# Designing a minibinder against a DUF2190 family protein

The target is a DUF2190 family protein from Gammaproteobacteria.

Target sequence: MSAVKIGKHFGNLFPKGVVQIVSPAENVNGLTIQTASIDPTSGYVNLYASETAPTITGDASTRCIFNGNGPAVANSHSQVLLPAPLFVPAGMGLWVTAGSWLPGTTATGSLAITWDLVA

Starting binder sequence: DDSYSFDPSNPDRLFAVKMYIRRLAYDEYGIYADSLSIYPESYNEDDGSKIFRVEIIDIYGYVYYFTYRDDADGWLTQLN

Modelled complex:
Amino acid sequence: MSAVKIGKHFGNLFPKGVVQIVSPAENVNGLTIQTASIDPTSGYVNLYASETAPTITGDASTRCIFNGNGPAVANSHSQVLLPAPLFVPAGMGLWVTAGSWLPGTTATGSLAITWDLVA
Amino acid sequence: DDSYSFDPSNPDRLFAVKMYIRRLAYDEYGIYADSLSIYPESYNEDDGSKIFRVEIIDIYGYVYYFTYRDDADGWLTQLN
Repeated sequence: MSAVKIGKHFGNLFPKGVVQIVSPAENVNGLTIQTASIDPTSGYVNLYASETAPTITGDASTRCIFNGNGPAVANSHSQVLLPAPLFVPAGMGLWVTAGSWLPGTTATGSLAITWDLVA
Repeated sequence: DDSYSFDPSNPDRLFAVKMYIRRLAYDEYGIYADSLSIYPESYNEDDGSKIFRVEIIDIYGYVYYFTYRDDADGWLTQLN
């Protein structure tokens, strides 16, 4: 890969519960996710694009557009990179969640993301 | 502060660029960076593009160099 666009907006997120990145109202004309990477250290990290927010961390009824699954072992190298920019239509927001696979453990994981809103 | 600062009105871009390059180095080359430094190399007054060098030192102490062009329209291109 020789060229990539780095979006004007960015987030370096370690979600607790449901974290909003872009509200549906903010996304007036559409947005493009230019770069994204997930590092799911002890569970899963889900990036959602939808008209409404997910209600729980593993929400199956909300559109998950990018996901990373990690082993239950610290310092794992299970990072995933969004392979190409992704267009998100007007009126859809972005949310990120982290969930744990293991009972009695706390989810850890990160999303690094850049995007551009269409003018 | 980081040595790369071509636009002081947009410090978030420098951070976003560093995060991307760090992640790409891992994904493309298997480099687990201990440090990542950006050094300005040139500025093209005609089109506003900037060339910079990246130095990555991995967790084992190996050193890697990359060269990038950051264009005024938001495109980042690896040159080496």

All structures and binding changes here are computed predictions, unconfirmed by measurement.

## Step 1: R23Q+Y26R+D27Q

Q: How would binding shift if the binder took on R23Q+Y26R+D27Q in its first helix?

A: It is predicted to stay about the same. Binder Q23 still touches target S37 and Q79 and reaches L81, but loses arginine's hydrogen bonds to target S37, Q79 and S110. Binder R26 keeps tyrosine's hydrogen bond to the target's H77 backbone, and position 27 stays against target L81. Binder M19 gains contact with target A112, while binder Y20 leaves target I6. Gains and losses may cancel. The starting sequence remains the working design.

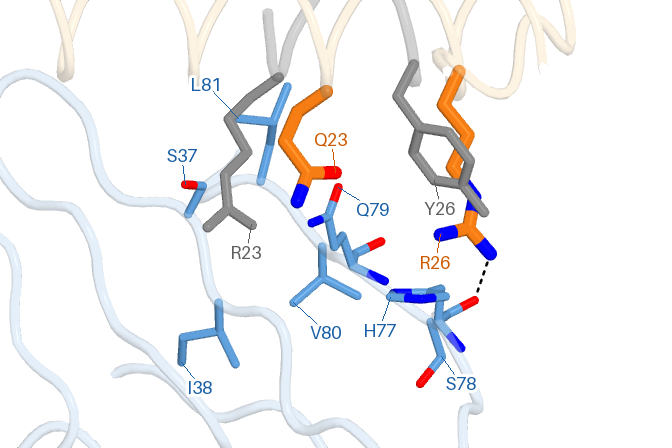
R23Q and Y26R near target S37, H77, Q79 and L81, with old side chains gray, new ones orange and target residues blue. Here and below, any dashes link polar atoms that lie close in one sampled model; only those that persist from model to model count as bonds in the text.

## Step 2: R13S+L76M+Q78H

Q: Where does the R13S+L76M+Q78H variant land relative to the working design?

A: Below it in predicted binding, so it is dropped. In the working design, helix residue R13 hydrogen-bonds to the target's I6 backbone, while L76 and Q78 in the binder's fourth strand pair with the backbone of target V4 and S2. The variant cannot be placed reliably. Serine may be too short to stand in for arginine, but no replacement is tested alone here.

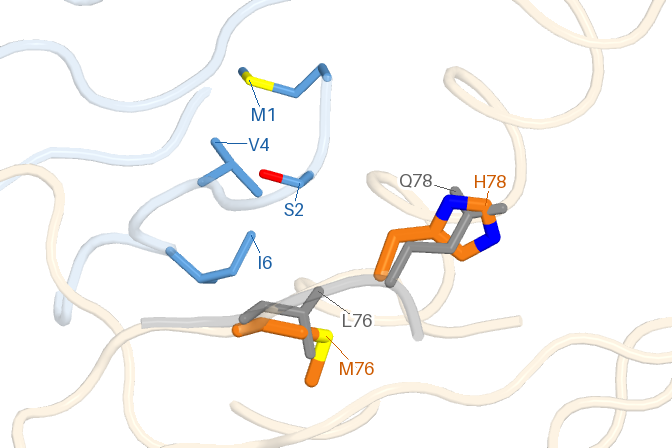
L76M and Q78H laid onto the earlier design's pose, beside target M1, S2, V4 and I6.

## Step 3: L24H+Y26R+D27N

Q: Would you expect the helix replacements L24H+Y26R+D27N to help the binder engage the target?

A: Yes, they are predicted to help. Binder position 26 trades its contacts with target H77 for a salt bridge to target D39. Binder N27 still rests on target L81, and position 24 grazes target S2 instead of L81. Binder M19 now meets target N12 and A112, and binder R23 adds a backbone hydrogen bond with target Q79. The charge pairing may contribute, though this step cannot apportion credit. All three replacements enter the working design.

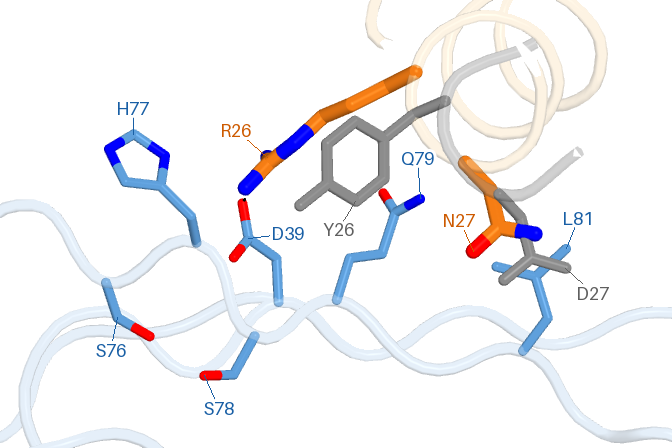
Y26R and D27N with target D39, H77, Q79 and L81.

## Step 4: N27Q

Q: What is the call on N27Q: keep, cut, or indifferent?

A: Indifferent; predicted binding is flat. Both amide side chains lie against target L81, so glutamine's extra length seems to add nothing. The working design retains N27.

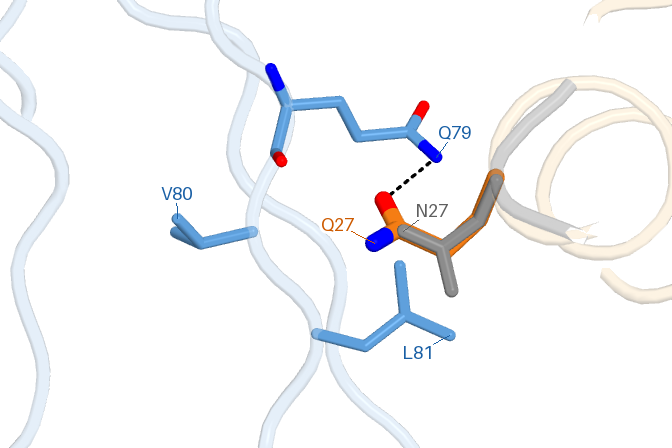
N27Q beside target Q79, V80 and L81.

## Step 5: R13Y

Q: Does the R13Y variant bind the target less well than the working design?

A: Yes, it is predicted to bind far less well. Binder R13 hydrogen-bonds to the backbone of I6 in a target loop, and with tyrosine no dependable complex emerges. A rigid ring probably cannot reproduce the reach and bonding geometry of flexible arginine. The binder keeps R13.

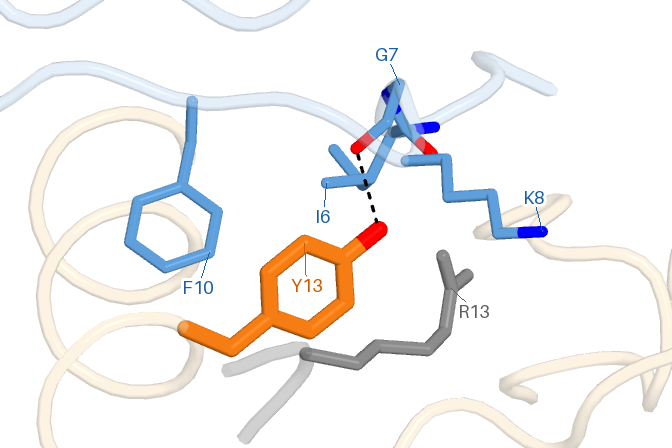
R13Y near target I6, G7, K8 and F10.

## Step 6: F15Q

Q: How would binding shift if the binder took on F15Q?

A: It is predicted to strengthen. On the binder's helix, F15 lies against target F10 and N12, whereas Q15 touches only F10. The contacts do not explain the gain, though a smaller, polar side chain may sit more comfortably at this edge of the interface. F15Q joins the working design.

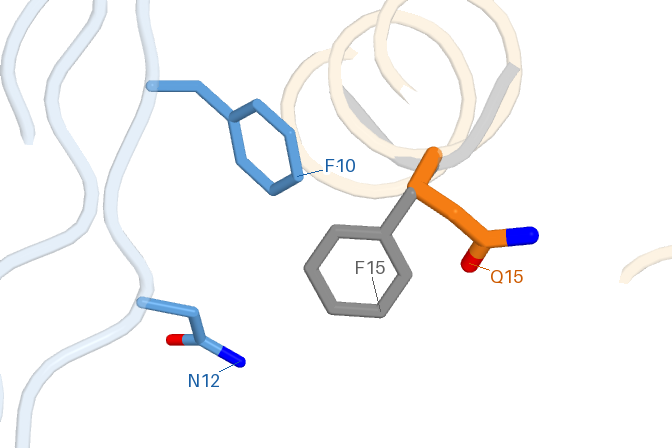
F15Q beside target F10 and N12.

## Step 7: A16M+Y20R+R26P

Q: Where does A16M+Y20R+R26P land relative to the working design?

A: Far below it in the predictions, with no trustworthy bound arrangement. Beforehand, binder A16 touches target F10, binder Y20 covers target V4, I6 and T35, and binder R26 pairs with target D39. Methionine could crowd the interface, arginine brings charge to a largely nonpolar patch, and proline tends to disrupt helices. Any of these could be responsible, and none is carried forward.

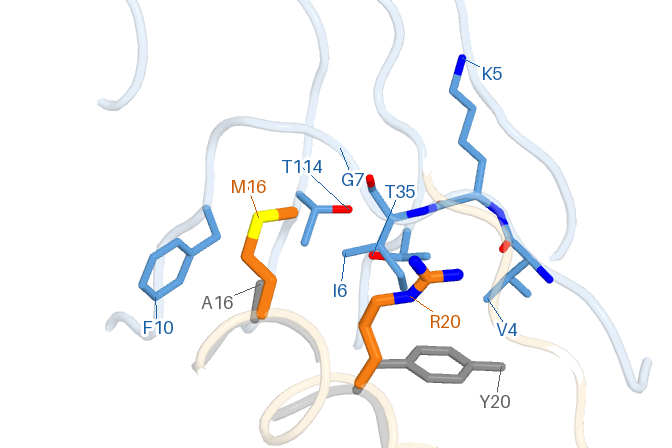
Y20R and A16M laid onto the earlier design's pose, near target V4, I6, F10 and T35.

## Step 8: A16D

Q: Would you expect A16D to help the binder engage the target?

A: No, it is expected to hinder engagement severely. The methyl group of binder A16 sits against target F10, and the aspartate variant has no reliable placement. A larger, charged group is probably costly to bury beside that ring. Alanine stays.

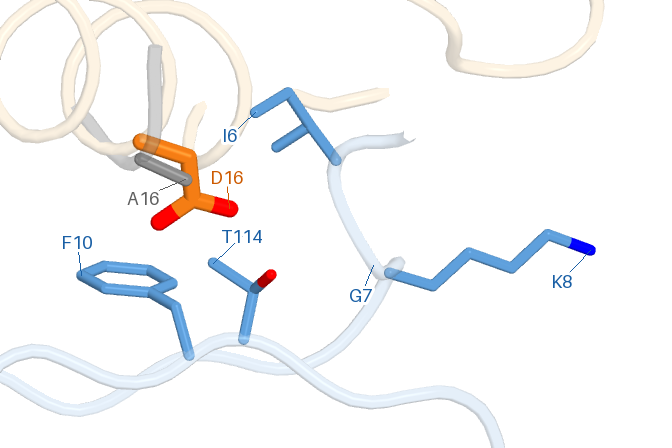
A16D laid onto the earlier design's pose, near target I6, K8, F10 and T114.

## Step 9: A16F+R23T

Q: Is A16F+R23T one to keep, one to cut, or a matter of indifference?

A: Cut; predicted binding worsens greatly, and the binder's position becomes uncertain. Phenylalanine may not fit where binder A16 meets target F10, and threonine may miss the hydrogen bonds that binder R23 makes to target S37 and S110. The effects cannot be separated, although every variant so far that enlarges position 16 fares badly.

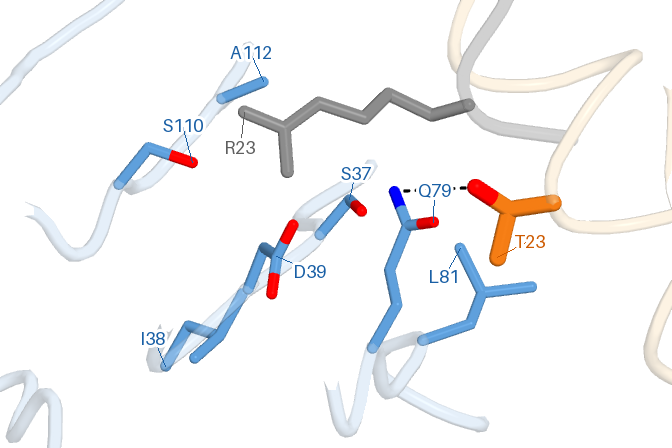
R23T with target S37, Q79, S110 and A112.

## Step 10: F6L+R23D

Q: Does the F6L+R23D variant bind less well than the working design?

A: No, it is predicted to bind better. Binder D23 hydrogen-bonds to target S37 and Q79, giving up arginine's contacts with target S110 and A112, and binder M19 leaves target N12. A short carboxylate may suit the serine hydroxyl and glutamine amide. Binder position 6, in a loop, has no lasting target contact before or after, but an indirect contribution is possible. Both replacements are carried forward.

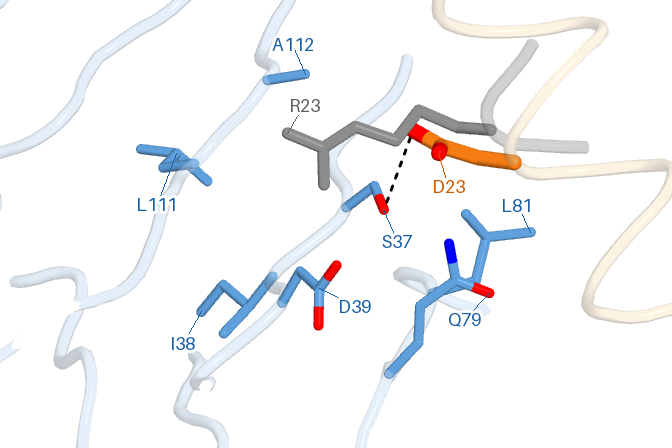
R23D with target S37, D39, Q79 and A112.

## Step 11: G74W+Q78T

Q: How would binding shift with G74W+Q78T?

A: It is predicted to weaken sharply. Binder G74 and Q78 flank the strand pairing, making backbone hydrogen bonds with target I6 and S2 respectively. The variant yields no convincing complex. Tryptophan in place of glycine could obstruct the close approach of the backbones, although Q78T may share the blame. Neither is kept.

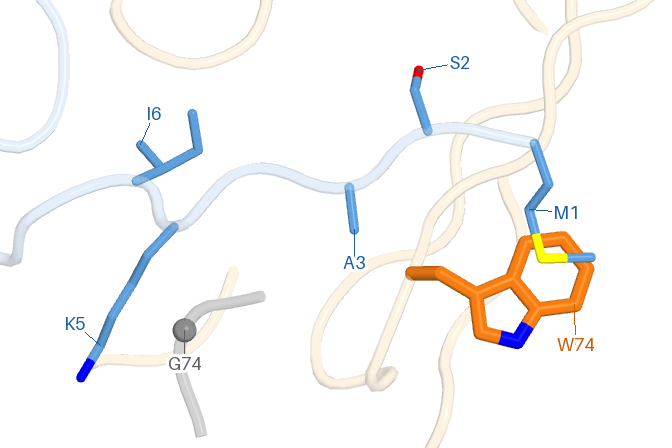
G74W laid onto the earlier design's pose, near target A3, K5 and I6.

## Step 12: L76Q

Q: Where does the L76Q variant land relative to the working design?

A: Far below it in computed binding. Binder L76 pairs with the backbone of target V4 and nestles against target V4 and I6. With glutamine, the bound position is unresolved. Since glutamine offers the same backbone groups, the likely problem is a polar amide among hydrophobic neighbours. L76Q is discarded.

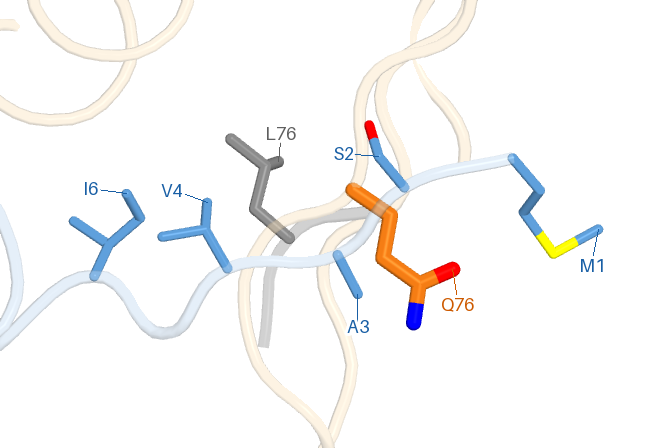
L76Q laid onto the earlier design's pose, beside target S2, V4 and I6.

## Step 13: L76V

Q: Would you expect L76V to help the binder engage the target?

A: No, it is predicted to hinder engagement. Binder V76 preserves the backbone pairing with target V4 and still touches target I6, but no longer packs against V4. The penalty is milder than with glutamine, suggesting that both hydrophobic character and reach matter. Leucine remains.

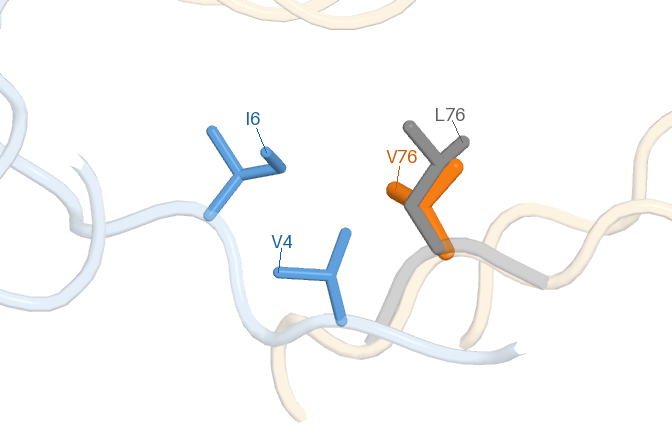
L76V beside target V4 and I6.

## Step 14: S3Y

Q: What is the call on S3Y: keep, cut, or indifferent?

A: Keep; predicted binding improves greatly. Neither serine nor tyrosine at this binder loop position makes a persistent contact with the target. Elsewhere, binder N10 gains a hydrogen bond to the backbone of target K8. Tyrosine may act indirectly by settling the binder's N-terminal region, though the contacts do not show how. The working design now includes S3Y.

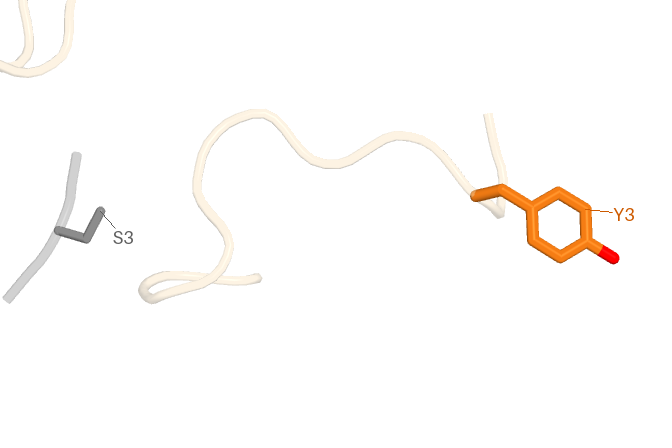
S3Y with the old binder laid onto the new pose and no target residue close enough to draw.

## Step 15: R26H

Q: Does the R26H variant bind less well than the working design?

A: Yes, its modelled binding is weaker. By now binder R26 rests on target Q79 without the earlier salt bridge to target D39. Histidine keeps that contact and even adds a hydrogen bond to Q79, so the contacts do not account for the decline. Losing positive charge near target D39 is one possible cause. Arginine is retained.

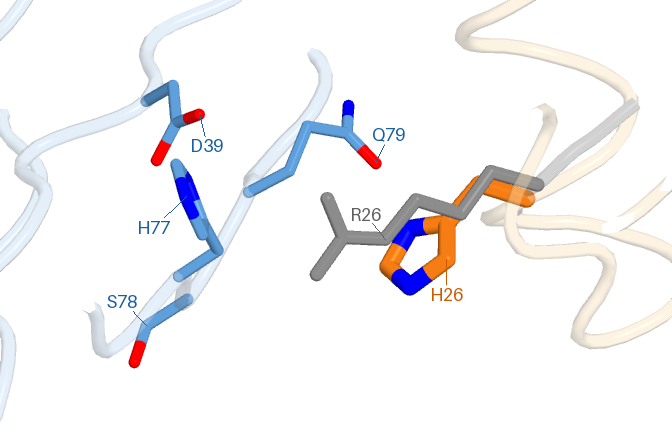
R26H near target D39, H77, S78 and Q79.

## Step 16: D23N+K50Y+I51T

Q: How would binding shift if the binder took on D23N+K50Y+I51T?

A: It is expected to weaken. Binder N23 touches and hydrogen-bonds to target S37 and Q79 just as aspartate does. Positions 50 and 51, in the binder's second strand, have no consistent target contact in either version. The cost could come from the lost charge at 23 or from changes within the binder's fold. The working design is unchanged.

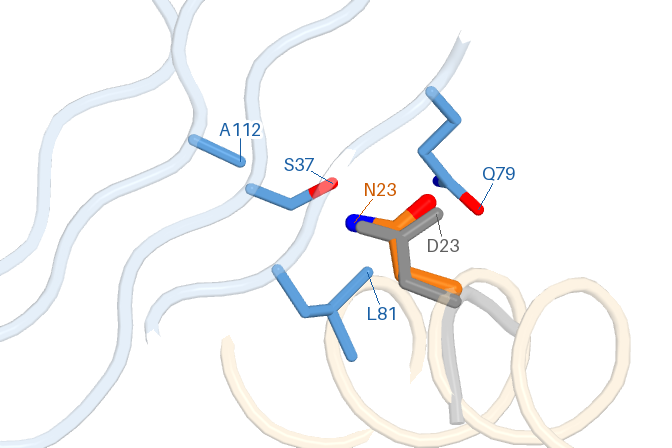
D23N with target S37, Q79, L81 and A112.

## Step 17: H24L

Q: Where does H24L, which restores the starting residue, land relative to the working design?

A: Far below it in predicted binding. Both side chains only brush target L81, so direct contacts leave the drop unexplained. The reversal does isolate binder position 24, and suggests that L24H may contribute to the gain in step 3. Histidine stays.

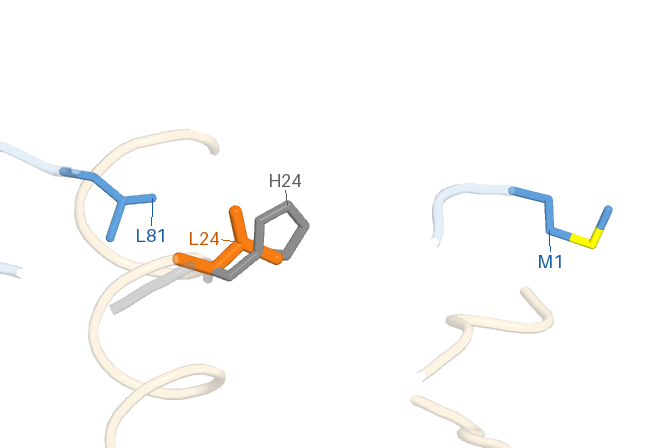
H24L near target M1 and L81.

## Step 18: Q15I

Q: Would you expect Q15I to help the binder engage the target?

A: No, it is predicted to hinder engagement greatly, although isoleucine touches target F10 as glutamine does. Glutamine now outperforms both phenylalanine and isoleucine at binder position 15, which hints that polarity matters here in a way the contacts do not capture. The binder keeps Q15.

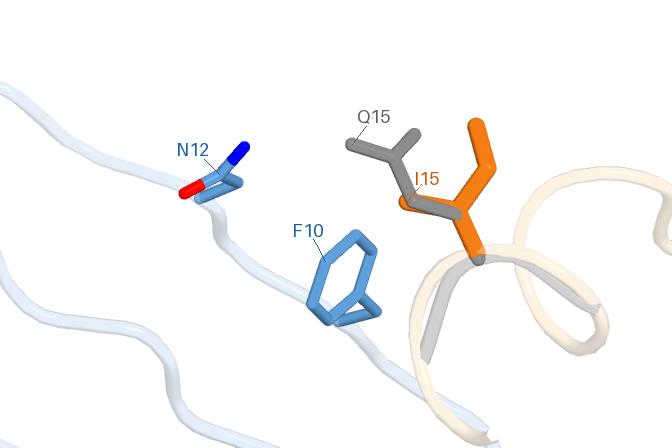
Q15I beside target F10 and N12.

## Step 19: W75Y

Q: And the call on W75Y: keep, cut, or indifferent?

A: Cut; computed binding is much worse. Tyrosine still lies across target A3, V4 and K5, as tryptophan does. However, binder L76 loses its packing against target V4, binder T77 leaves target A3, and binder N10 loses its hydrogen bond to target K8. The larger ring may hold the strand in a position that supports those other contacts. Tryptophan is retained.

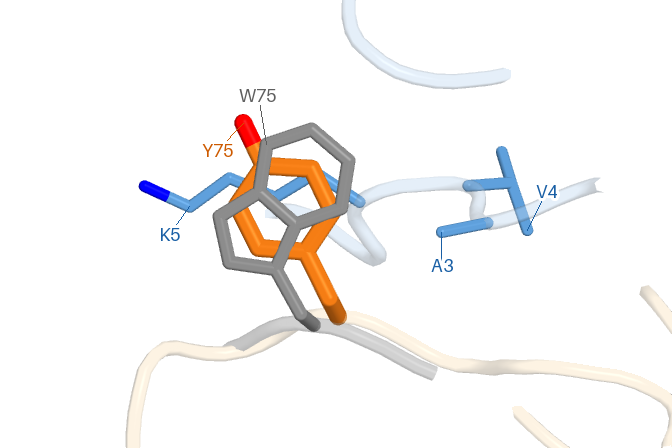
W75Y against target A3, V4 and K5.

## The resulting design and what the target wants

The best design is the one from step 14, carrying S3Y+F6L+F15Q+R23D+L24H+Y26R+D27N. It is predicted to bind far better than the start, and its interface is modelled with confidence.

Final binder sequence: DDYYSLDPSNPDRLQAVKMYIRDHARNEYGIYADSLSIYPESYNEDDGSKIFRVEIIDIYGYVYYFTYRDDADGWLTQLN

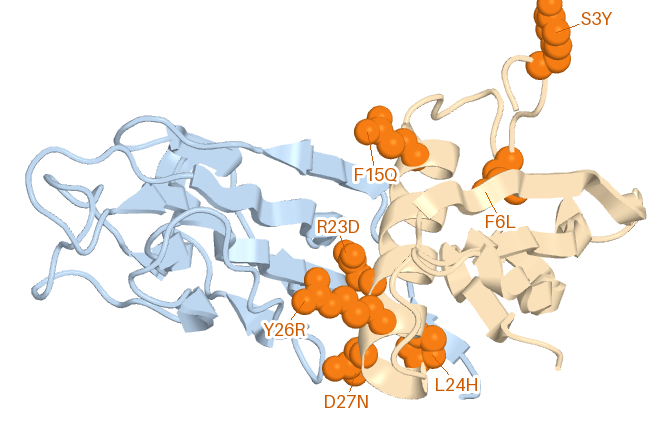
The whole final complex, with the target pale blue, the binder pale orange and side chains that differ from the start as orange spheres.

The predictions favor a binder strand that pairs with the target's N-terminal segment, joining binder G74, L76 and Q78 to the backbone of target I6, V4 and S2. Side chains matter along this strand too: position 75 prefers tryptophan's broad ring to tyrosine, and position 76 prefers a hydrophobic residue with leucine's reach.

On the binder's helix, they favor arginine at 13 to reach the target's I6 backbone, with small alanine at 16 and polar glutamine at 15 beside target F10. Binder V17 and Y20 cover the nonpolar patch around target I6. Toward target S37, Q79 and L81, the favored binder combination is a hydrogen-bonding aspartate at 23, arginine at 26 and either amide at 27, though aspartate's benefit is never separated from F6L. Binder Y3 and H24 are strongly favored despite little or no direct contact.

The predictions argue against charge, and probably bulk, at binder position 16, tyrosine at 13 or 75, hydrophobic residues at 15, leucine at 24, histidine at 26, and a polar or shorter side chain at 76.